# Antibody Fv design against a RelE/ParE family toxin

The target is a type II toxin-antitoxin system RelE/ParE family toxin from Actinomycetes.

Target sequence: MTYRWSQLDEARTELREAASFLEDEREGWGDRFIDAVEAAIASIVESPHTWALHRGKARTPPVHTRSVAGFRYDIKYLVHGEEVVIIAYAHERRRPEYWARRVTS

Starting Fv, with the heavy chain (HC) and light chain (LC) each numbered sequentially: VH: QVQLQESGPGLVAPSQSLSITCTVSGFSLTTYRINWVRQPPGKGLEWLGMIYRSGSTDYNSALKSRLSISKDNSKSQVFLKMNSLHTDDTARYYCARRDYLTLDYWGQGTTVTVSS VL: DIVLTQSPASLSASVGETVTITCRASGNIFDFLAWYQQKQGKSPQLLVYYADELADGVPSRFSGSGSGTQYSLKINSLQPDDFGSYYCQHSLVPTTFGGGTKLEIK

Co-folded model of the target and the binder:
Amino acid sequence: MTYRWSQLDEARTELREAASFLEDEREGWGDRFIDAVEAAIASIVESPHTWALHRGKARTPPVHTRSVAGFRYDIKYLVHGEEVVIIAYAHERRRPEYWARRVTS
Amino acid sequence: QVQLQESGPGLVAPSQSLSITCTVSGFSLTTYRINWVRQPPGKGLEWLGMIYRSGSTDYNSALKSRLSISKDNSKSQVFLKMNSLHTDDTARYYCARRDYLTLDYWGQGTTVTVSS
Amino acid sequence: DIVLTQSPASLSASVGETVTITCRASGNIFDFLAWYQQKQGKSPQLLVYYADELADGVPSRFSGSGSGTQYSLKINSLQPDDFGSYYCQHSLVPTTFGGGTKLEIK
């Protein structure tokens, strides 16, 4: 049973920016990154509670993390009802929990 | 001012090869990627391939075995070669500048007719 | 490779009407979709990129929307200069175009 999913506007912007940055680093990496993101999202919506919780302050609902294979990015997401909500495509070197203000409601 | 102009043979026989030159001005081929797109008469747009700033290439998978794209940065020229022509290859051929996600400037196109 | 299916293939509309053209992708393209306008005998021109961003100089009566596999181009208050063909494009590599929509003014 596959969950519906959506992404916050801030996450959508991060996805475009990450793809652009990676393409500038090496031609073709933007495309491969989006392929890896697609695969990661597929695994999330298939079993959204399986993946690790983000290490940090406890939250309700909890925030999960799923790595983007082959890239230094993690998907931060939560489950609201029957929907997976992607809150960030976070580079591993970003300030921890820089996305926290996106989930205060 | 950004310009692209295609120059090709006009009429080519089946089974022969097609060569088209795209000459660009107003920007450098070391800065921008160039895409090739064709349009058969009365039909839609078909992406053929792209040459990157580095000279590496990506191609339409259905046409890959017959296509070759190359460039000469110093002459501001990009070259499209297509082998083993069929009458289905009759089309208007465009080169276009790629600015990451967009094809922002296009040449006027050159018509190639493949006929006996 | 992503296949884009545009609909309708053609439509007729009057000046002042609002029309919507749709583009369906064979897989999720994450908003990496552009729209082009091609007037008869001319080269294509960019209208929209990243699903909903207007290119420079494009009138605000054009708008793009959608997500996932379903995308739309809306043209409010049609002008005589708007007729021609419209193409969606998956803007990542390998790039593909939709089959086109011919917009004819009644």

All structures and binding outcomes described here are predicted, not measured.

## 1. LC Phe30Leu and LC Leu92Met

Combining LC Phe30Leu in CDR-L1 with LC Leu92Met in CDR-L3 gives a predicted gain. The smaller Leu30 still packs against target Trp5, Leu15 and Glu38 but gives up Ile34 and Ile41. Met92 keeps the leucine's contact with target Ile34 and also reaches target Asp31. Elsewhere, HC Tyr100 gains target Ala19 and Gly30, and HC Arg53 packs against target Glu27. The Fv may settle better overall, though neither change can be credited alone. This candidate becomes the incumbent.

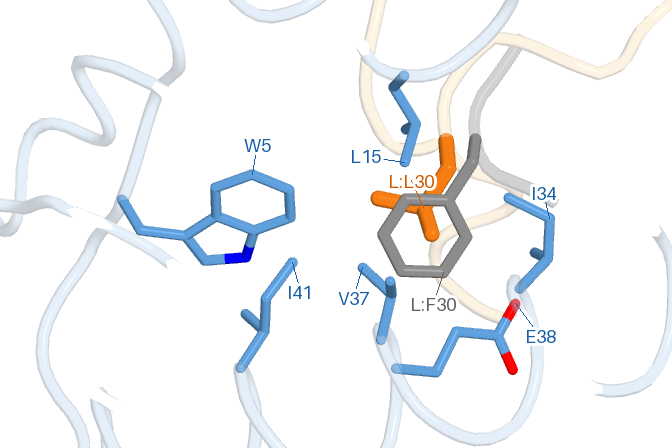
LC Phe30Leu, with the old side chain in gray, the new one in orange, and target Trp5, Leu15, Ile34, Val37, Glu38 and Ile41 in blue. In every panel, a dashed line is a polar contact in that particular model; the text counts only contacts that most of the models share.

## 2. HC Arg33Gly and HC Ser54Asp

With HC Arg33Gly in CDR-H1 and HC Ser54Asp in CDR-H2, the candidate ranks far lower. Gly33 replaces a salt bridge to target Glu23 with a backbone hydrogen bond to Glu27, while Asp54 trades its bond to Glu27 for a salt bridge with target Arg26. HC Arg98 picks up target Glu23 and Asp31, but HC Arg53 loses its salt bridge to Glu27 and HC Tyr100 leaves target Ala19 and Ser20. Removing a positive charge and adding a negative one probably suits this acidic patch poorly.

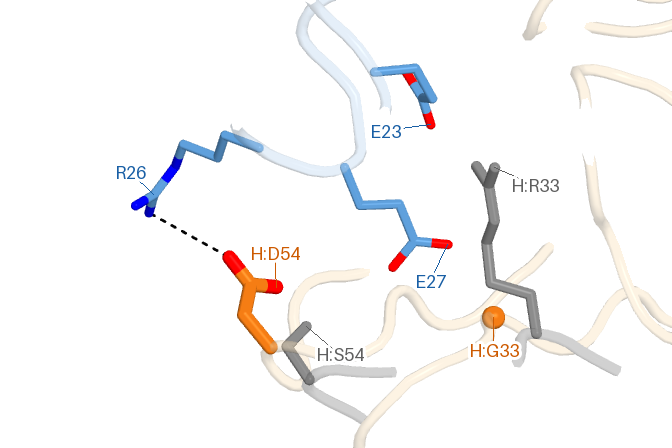
HC Arg33Gly and HC Ser54Asp with target Glu23, Arg26 and Glu27.

## 3. HC Tyr100His and LC Ala51Asp

HC Tyr100His in CDR-H3, together with LC Ala51Asp in CDR-L2, brings a large predicted loss. In the incumbent, Tyr100 lies against target Ala19, Ser20, Glu23 and Gly30, while Ala51 only grazes target Arg12. The candidate cannot be placed reliably, so its contacts are unknown. A smaller, more polar ring may cover the helical surface poorly, but the added charge could also be responsible.

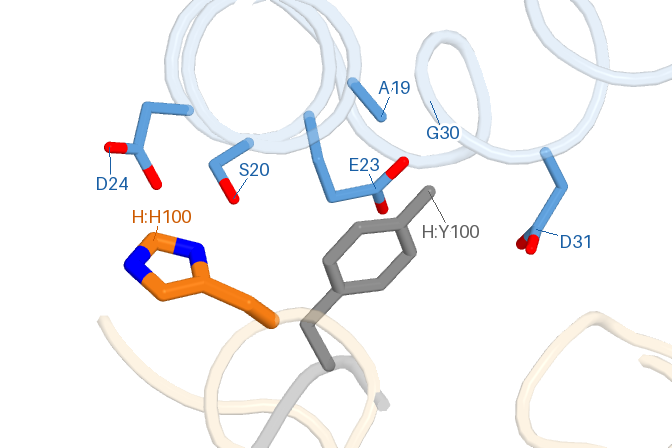
HC Tyr100His with target Ala19, Ser20, Glu23 and Gly30.

## 4. HC Tyr100His and LC Tyr50His

Pairing HC Tyr100His with LC Tyr50His in CDR-L2 is expected to hurt badly. The incumbent's Tyr50 packs against target Arg12 and Arg16 and hydrogen bonds with Arg12. Histidine shortens both this side chain and the one over target Ala19 and Gly30, and no dependable binding mode emerges. The two effects cannot be separated.

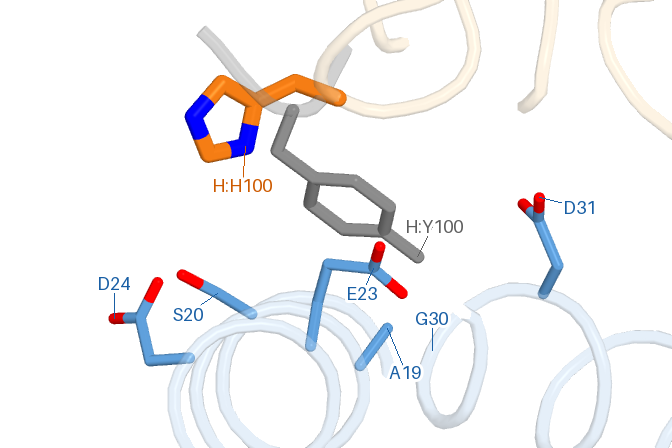
HC Tyr100His beside target Ala19, Ser20, Glu23 and Gly30.

## 5. HC Tyr52Phe

HC Tyr52Phe makes the modelled interaction weaker. Either ring packs against target Glu27, but HC Tyr100 now loses target Gly30. The hydroxyl may suit these acidic surroundings, although no specific hydrogen bond accounts for the difference.

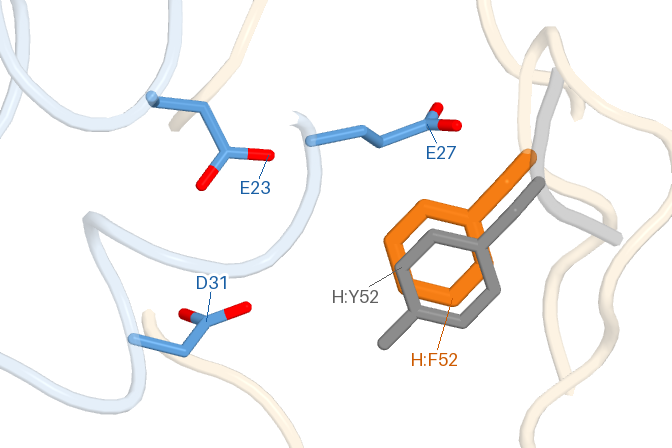
HC Tyr52Phe with target Glu23, Glu27 and Asp31.

## 6. LC Leu30Phe and LC Phe32Tyr

The candidate carrying LC Leu30Phe and LC Phe32Tyr ranks far below the incumbent. Leu30 packs against target Trp5, Leu15 and Glu38, and Phe32 against target Leu15 and Ile34. With both enlarged, the position of the Fv is uncertain. Extra bulk and a hydroxyl may be hard to accommodate on this largely nonpolar patch.

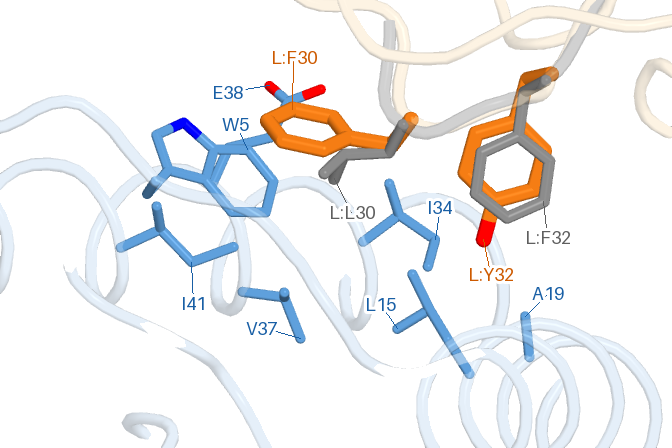
LC Leu30Phe and LC Phe32Tyr, laid onto the incumbent's pose, with target Trp5, Leu15, Ile34 and Glu38.

## 7. LC Tyr50Gln

LC Tyr50Gln produces a large predicted loss. Glutamine merely brushes target Gln7, Arg12 and Leu15, without the tyrosine's hydrogen bonds or its packing against Arg12 and Arg16. LC Asp31 also stops packing against Arg12, and HC Tyr100 loses target Gly30, although HC Arg33 gains a salt bridge to target Asp31. A flexible amide seems a poor substitute for an aromatic face beside the target arginines.

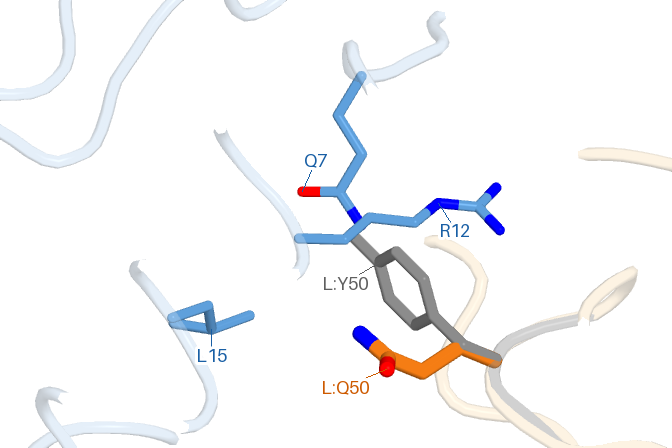
LC Tyr50Gln, with the old binder laid onto the new pose, near target Gln7, Arg12 and Leu15.

## 8. LC Phe32Tyr

With LC Phe32Tyr alone, the modelled interaction gets much weaker. The ring keeps target Ile34 but loses Leu15, and HC Tyr100 loses target Ala19 and Gly30. The hydroxyl is probably unwelcome among these nonpolar side chains, and it could be enough to explain the loss in candidate 6.

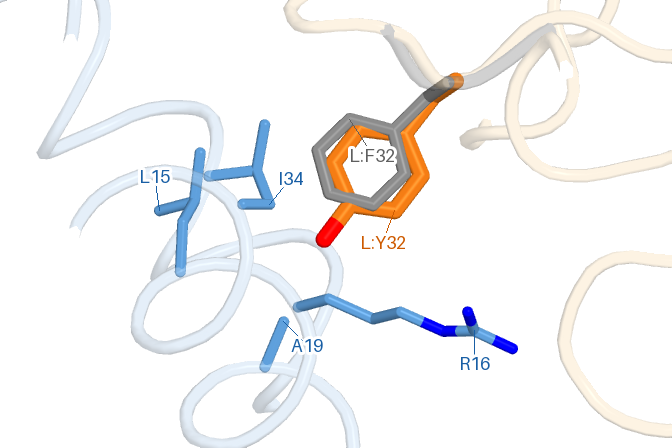
LC Phe32Tyr with target Leu15, Arg16, Ala19 and Ile34.

## 9. HC Tyr52Val

HC Tyr52Val is expected to hurt considerably. Valine still packs against target Glu27, so the contacts do not explain the drop. Given the milder loss with phenylalanine, both the broad ring and its hydroxyl appear useful.

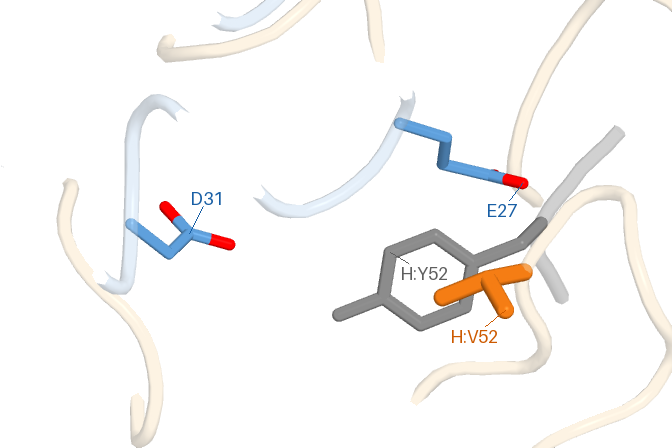
HC Tyr52Val with target Glu27 and Asp31.

## 10. HC Tyr100Phe

HC Tyr100Phe makes the modelled interaction stronger. Phenylalanine retains the packing against target Ala19, Ser20, Glu23 and Gly30, and HC Arg33 gains a salt bridge to target Asp31. This site seems to prefer a nonpolar ring, which would also fit the poor showing of both histidine candidates. The change is carried forward in the new incumbent.

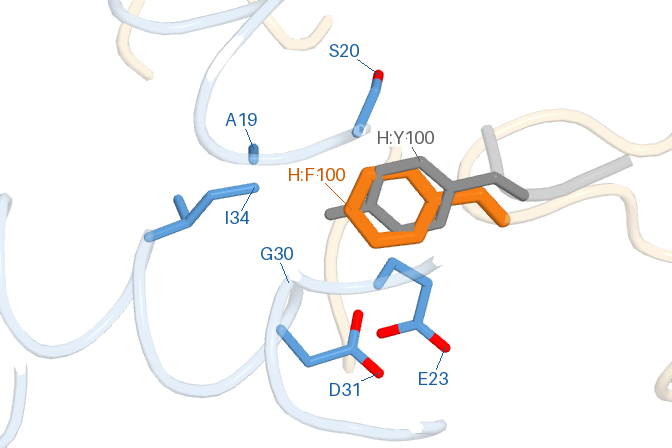
HC Tyr100Phe with target Ala19, Ser20, Glu23, Gly30 and Asp31.

## 11. LC Ser91Ala

LC Ser91Ala, in CDR-L3, ranks far lower. Neither residue makes lasting contact with the target, yet the salt bridge from HC Arg33 to target Asp31 disappears. Serine may support the arrangement of the loops, but the contacts alone do not account for so large a loss.

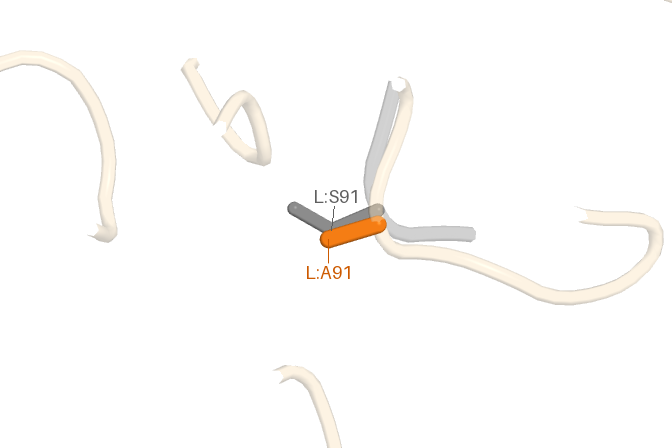
LC Ser91Ala, with no target residue close enough to be drawn.

## 12. LC Tyr50Phe

For LC Tyr50Phe, the result is a predicted loss. The ring still packs against target Arg12 and Arg16, and its own backbone still hydrogen bonds to Arg12. The bond to the backbone of Arg12 disappears with the hydroxyl, and HC Arg33 goes from a salt bridge with target Glu27 to packing against it. Since glutamine fares worse, the ring probably supplies much of the benefit and the hydroxyl adds to it.

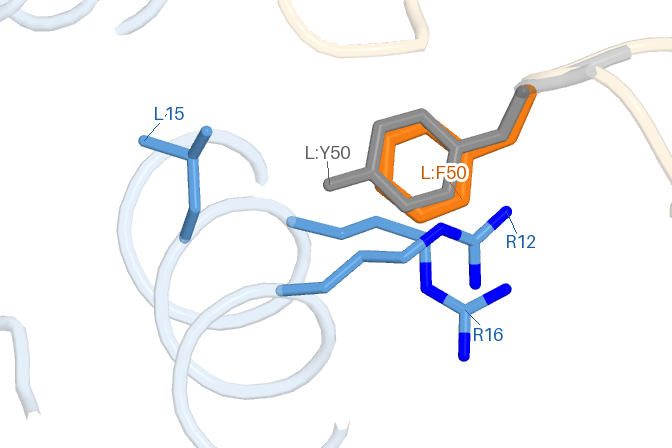
LC Tyr50Phe with target Arg12, Leu15 and Arg16.

## 13. HC Tyr52Lys and LC Tyr50Phe

When HC Tyr52Lys accompanies LC Tyr50Phe, the modelled interaction gets much weaker. Phe50 again lacks the bond to the backbone of target Arg12. Lys52 packs against target Glu27 without forming a salt bridge, and HC Arg33 loses its own to target Asp31. New packing by HC Arg33 on Glu27 and LC Val93 on target Asp31 does not compensate. The loss exceeds that of Tyr50Phe alone, suggesting that a complementary charge cannot replace the ring at HC 52.

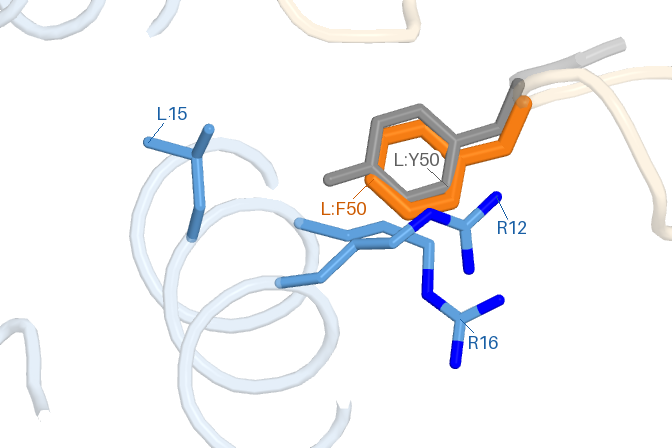
LC Tyr50Phe beside target Arg12, Leu15 and Arg16.

## 14. HC Ile34Val

HC Ile34Val leaves the ranking essentially unchanged. Neither side chain at this CDR-H1 position consistently touches the target, and the Fv apparently tolerates losing a methyl group here. The incumbent keeps isoleucine.

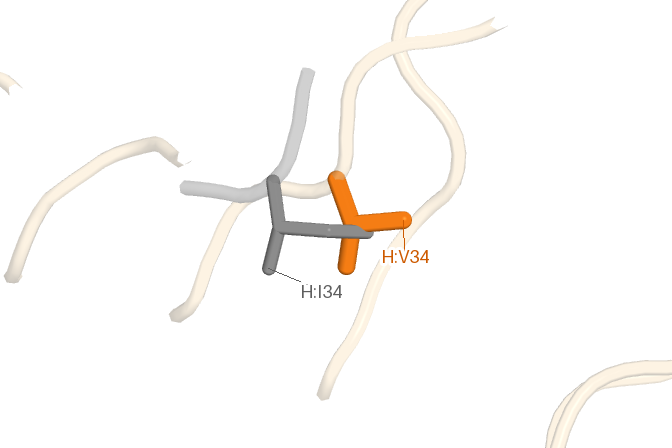
HC Ile34Val, with no target residue near enough to be shown.

## 15. LC Asn28Met

LC Asn28Met, in CDR-L1, is expected to help. Asparagine packs only against target Trp5, whereas methionine also reaches target Glu38 and Ile41. The longer nonpolar side chain plausibly covers more of the surface where the Trp5 strand meets the helix, including the isoleucine vacated in candidate 1. This candidate becomes the incumbent.

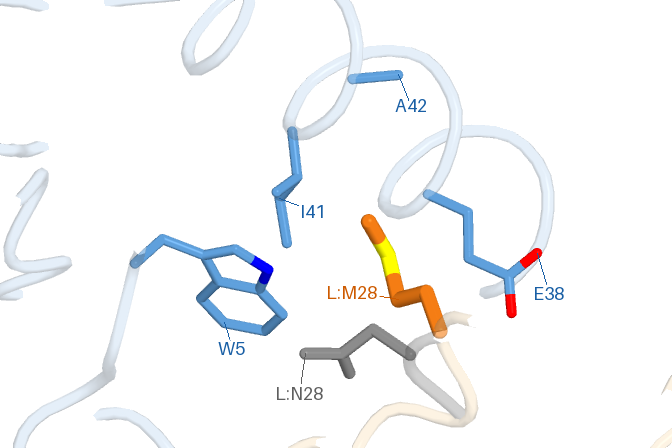
LC Asn28Met with target Trp5, Glu38, Ile41 and Ala42.

## 16. HC Ser54Asn

With HC Ser54Asn, the candidate ranks about level with the incumbent. Both residues hydrogen bond to target Glu27 through their own backbone, which probably explains why either small, neutral side chain serves. Serine is retained.

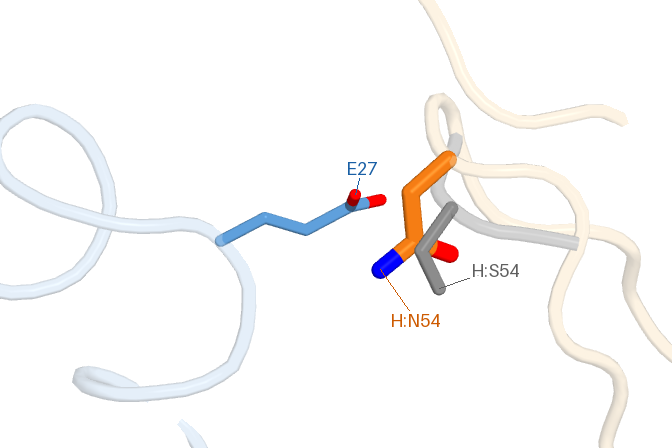
HC Ser54Asn with target Glu27.

## 17. LC Asp31Phe and LC Tyr50Arg

Together, LC Asp31Phe and LC Tyr50Arg give a large predicted loss. In the incumbent, LC Asp31 forms a salt bridge with target Arg12, and Tyr50 packs against Arg12 and Arg16. The candidate has no trustworthy placement. Removing an acid while adding a base likely conflicts with this positive patch, though the share of each change is unknown.

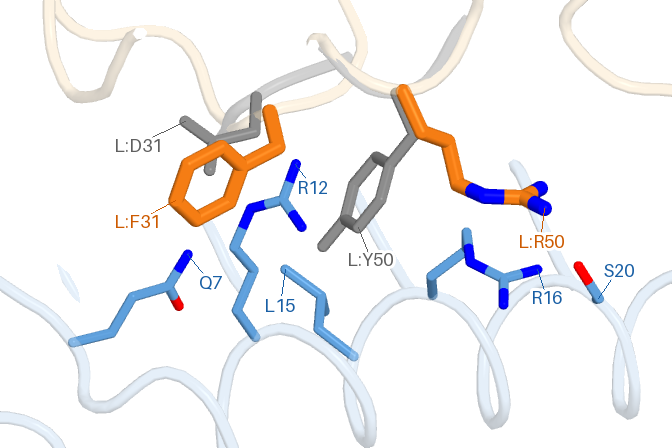
LC Asp31Phe and LC Tyr50Arg, laid onto the incumbent's pose, with target Gln7, Arg12, Leu15 and Arg16.

## 18. HC Arg53Val and LC Tyr50Arg

HC Arg53Val combined with LC Tyr50Arg ranks far lower. Val53 preserves the backbone hydrogen bond and packing with target Glu27. Arg50 keeps its own backbone bond to target Arg12, but loses the tyrosine's other contacts with that residue and sets a positive charge against target Arg16. LC Asp31 stops packing against Arg12, and LC Met28 loses target Glu38. Repulsion is a plausible cause, although the valine may contribute.

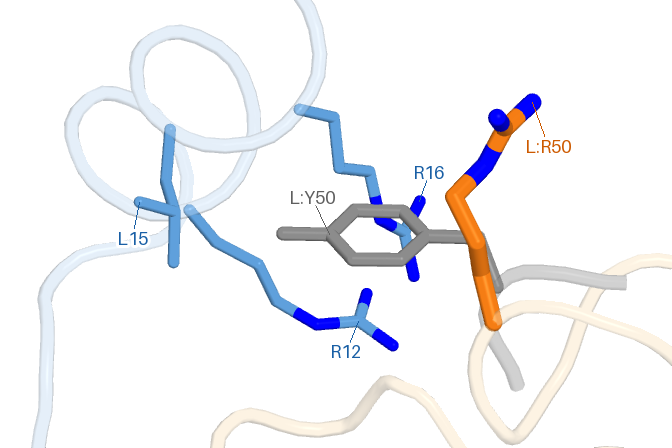
LC Tyr50Arg with target Arg12, Leu15 and Arg16.

## Final design and target preferences

The best design is candidate 15, which carries HC Tyr100Phe, LC Asn28Met, LC Phe30Leu and LC Leu92Met. It ranks far above the starting Fv, and its interface is predicted with confidence.

Final sequence: VH: QVQLQESGPGLVAPSQSLSITCTVSGFSLTTYRINWVRQPPGKGLEWLGMIYRSGSTDYNSALKSRLSISKDNSKSQVFLKMNSLHTDDTARYYCARRDFLTLDYWGQGTTVTVSS VL: DIVLTQSPASLSASVGETVTITCRASGMILDFLAWYQQKQGKSPQLLVYYADELADGVPSRFSGSGSGTQYSLKINSLQPDDFGSYYCQHSMVPTTFGGGTKLEIK

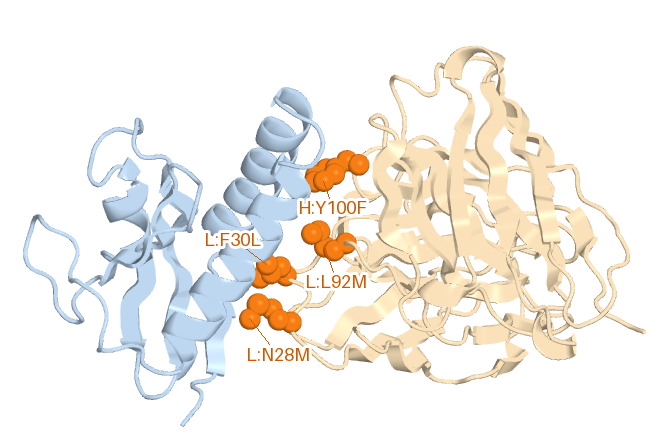
The final complex, with the target in pale blue, the binder in pale orange and the side chains that differ from the start as orange spheres.

Over target Trp5, Leu15, Ile34, Val37, Glu38 and Ile41, the predictions favor nonpolar side chains: LC Met28, Leu30, Phe32 and Met92, with Leu30 and Met92 supported only as a pair. On target Ala19, Ser20, Glu23 and Gly30, they favor phenylalanine at HC 100.

At target Arg12 and Arg16, the preferred arrangement is the ring and hydroxyl of LC Tyr50, flanked by the acidic LC Asp31, Asp52 and Glu53. The target's acidic patch takes the opposite charge, with HC Arg33 bridging Glu23, Glu27 and Asp31. HC Tyr52 packs against Glu27, while the backbones of HC 53 and 54 hydrogen bond to it, and either serine or asparagine serves at 54.

The predictions argue against adding a hydroxyl at LC 32, replacing LC Tyr50 or HC Tyr52, and trimming LC Ser91 to alanine despite its lack of steady target contact. On evidence from paired changes only, they also discourage histidine at HC 100, positive charge beside the target arginines and a more negative HC surface facing the acidic patch.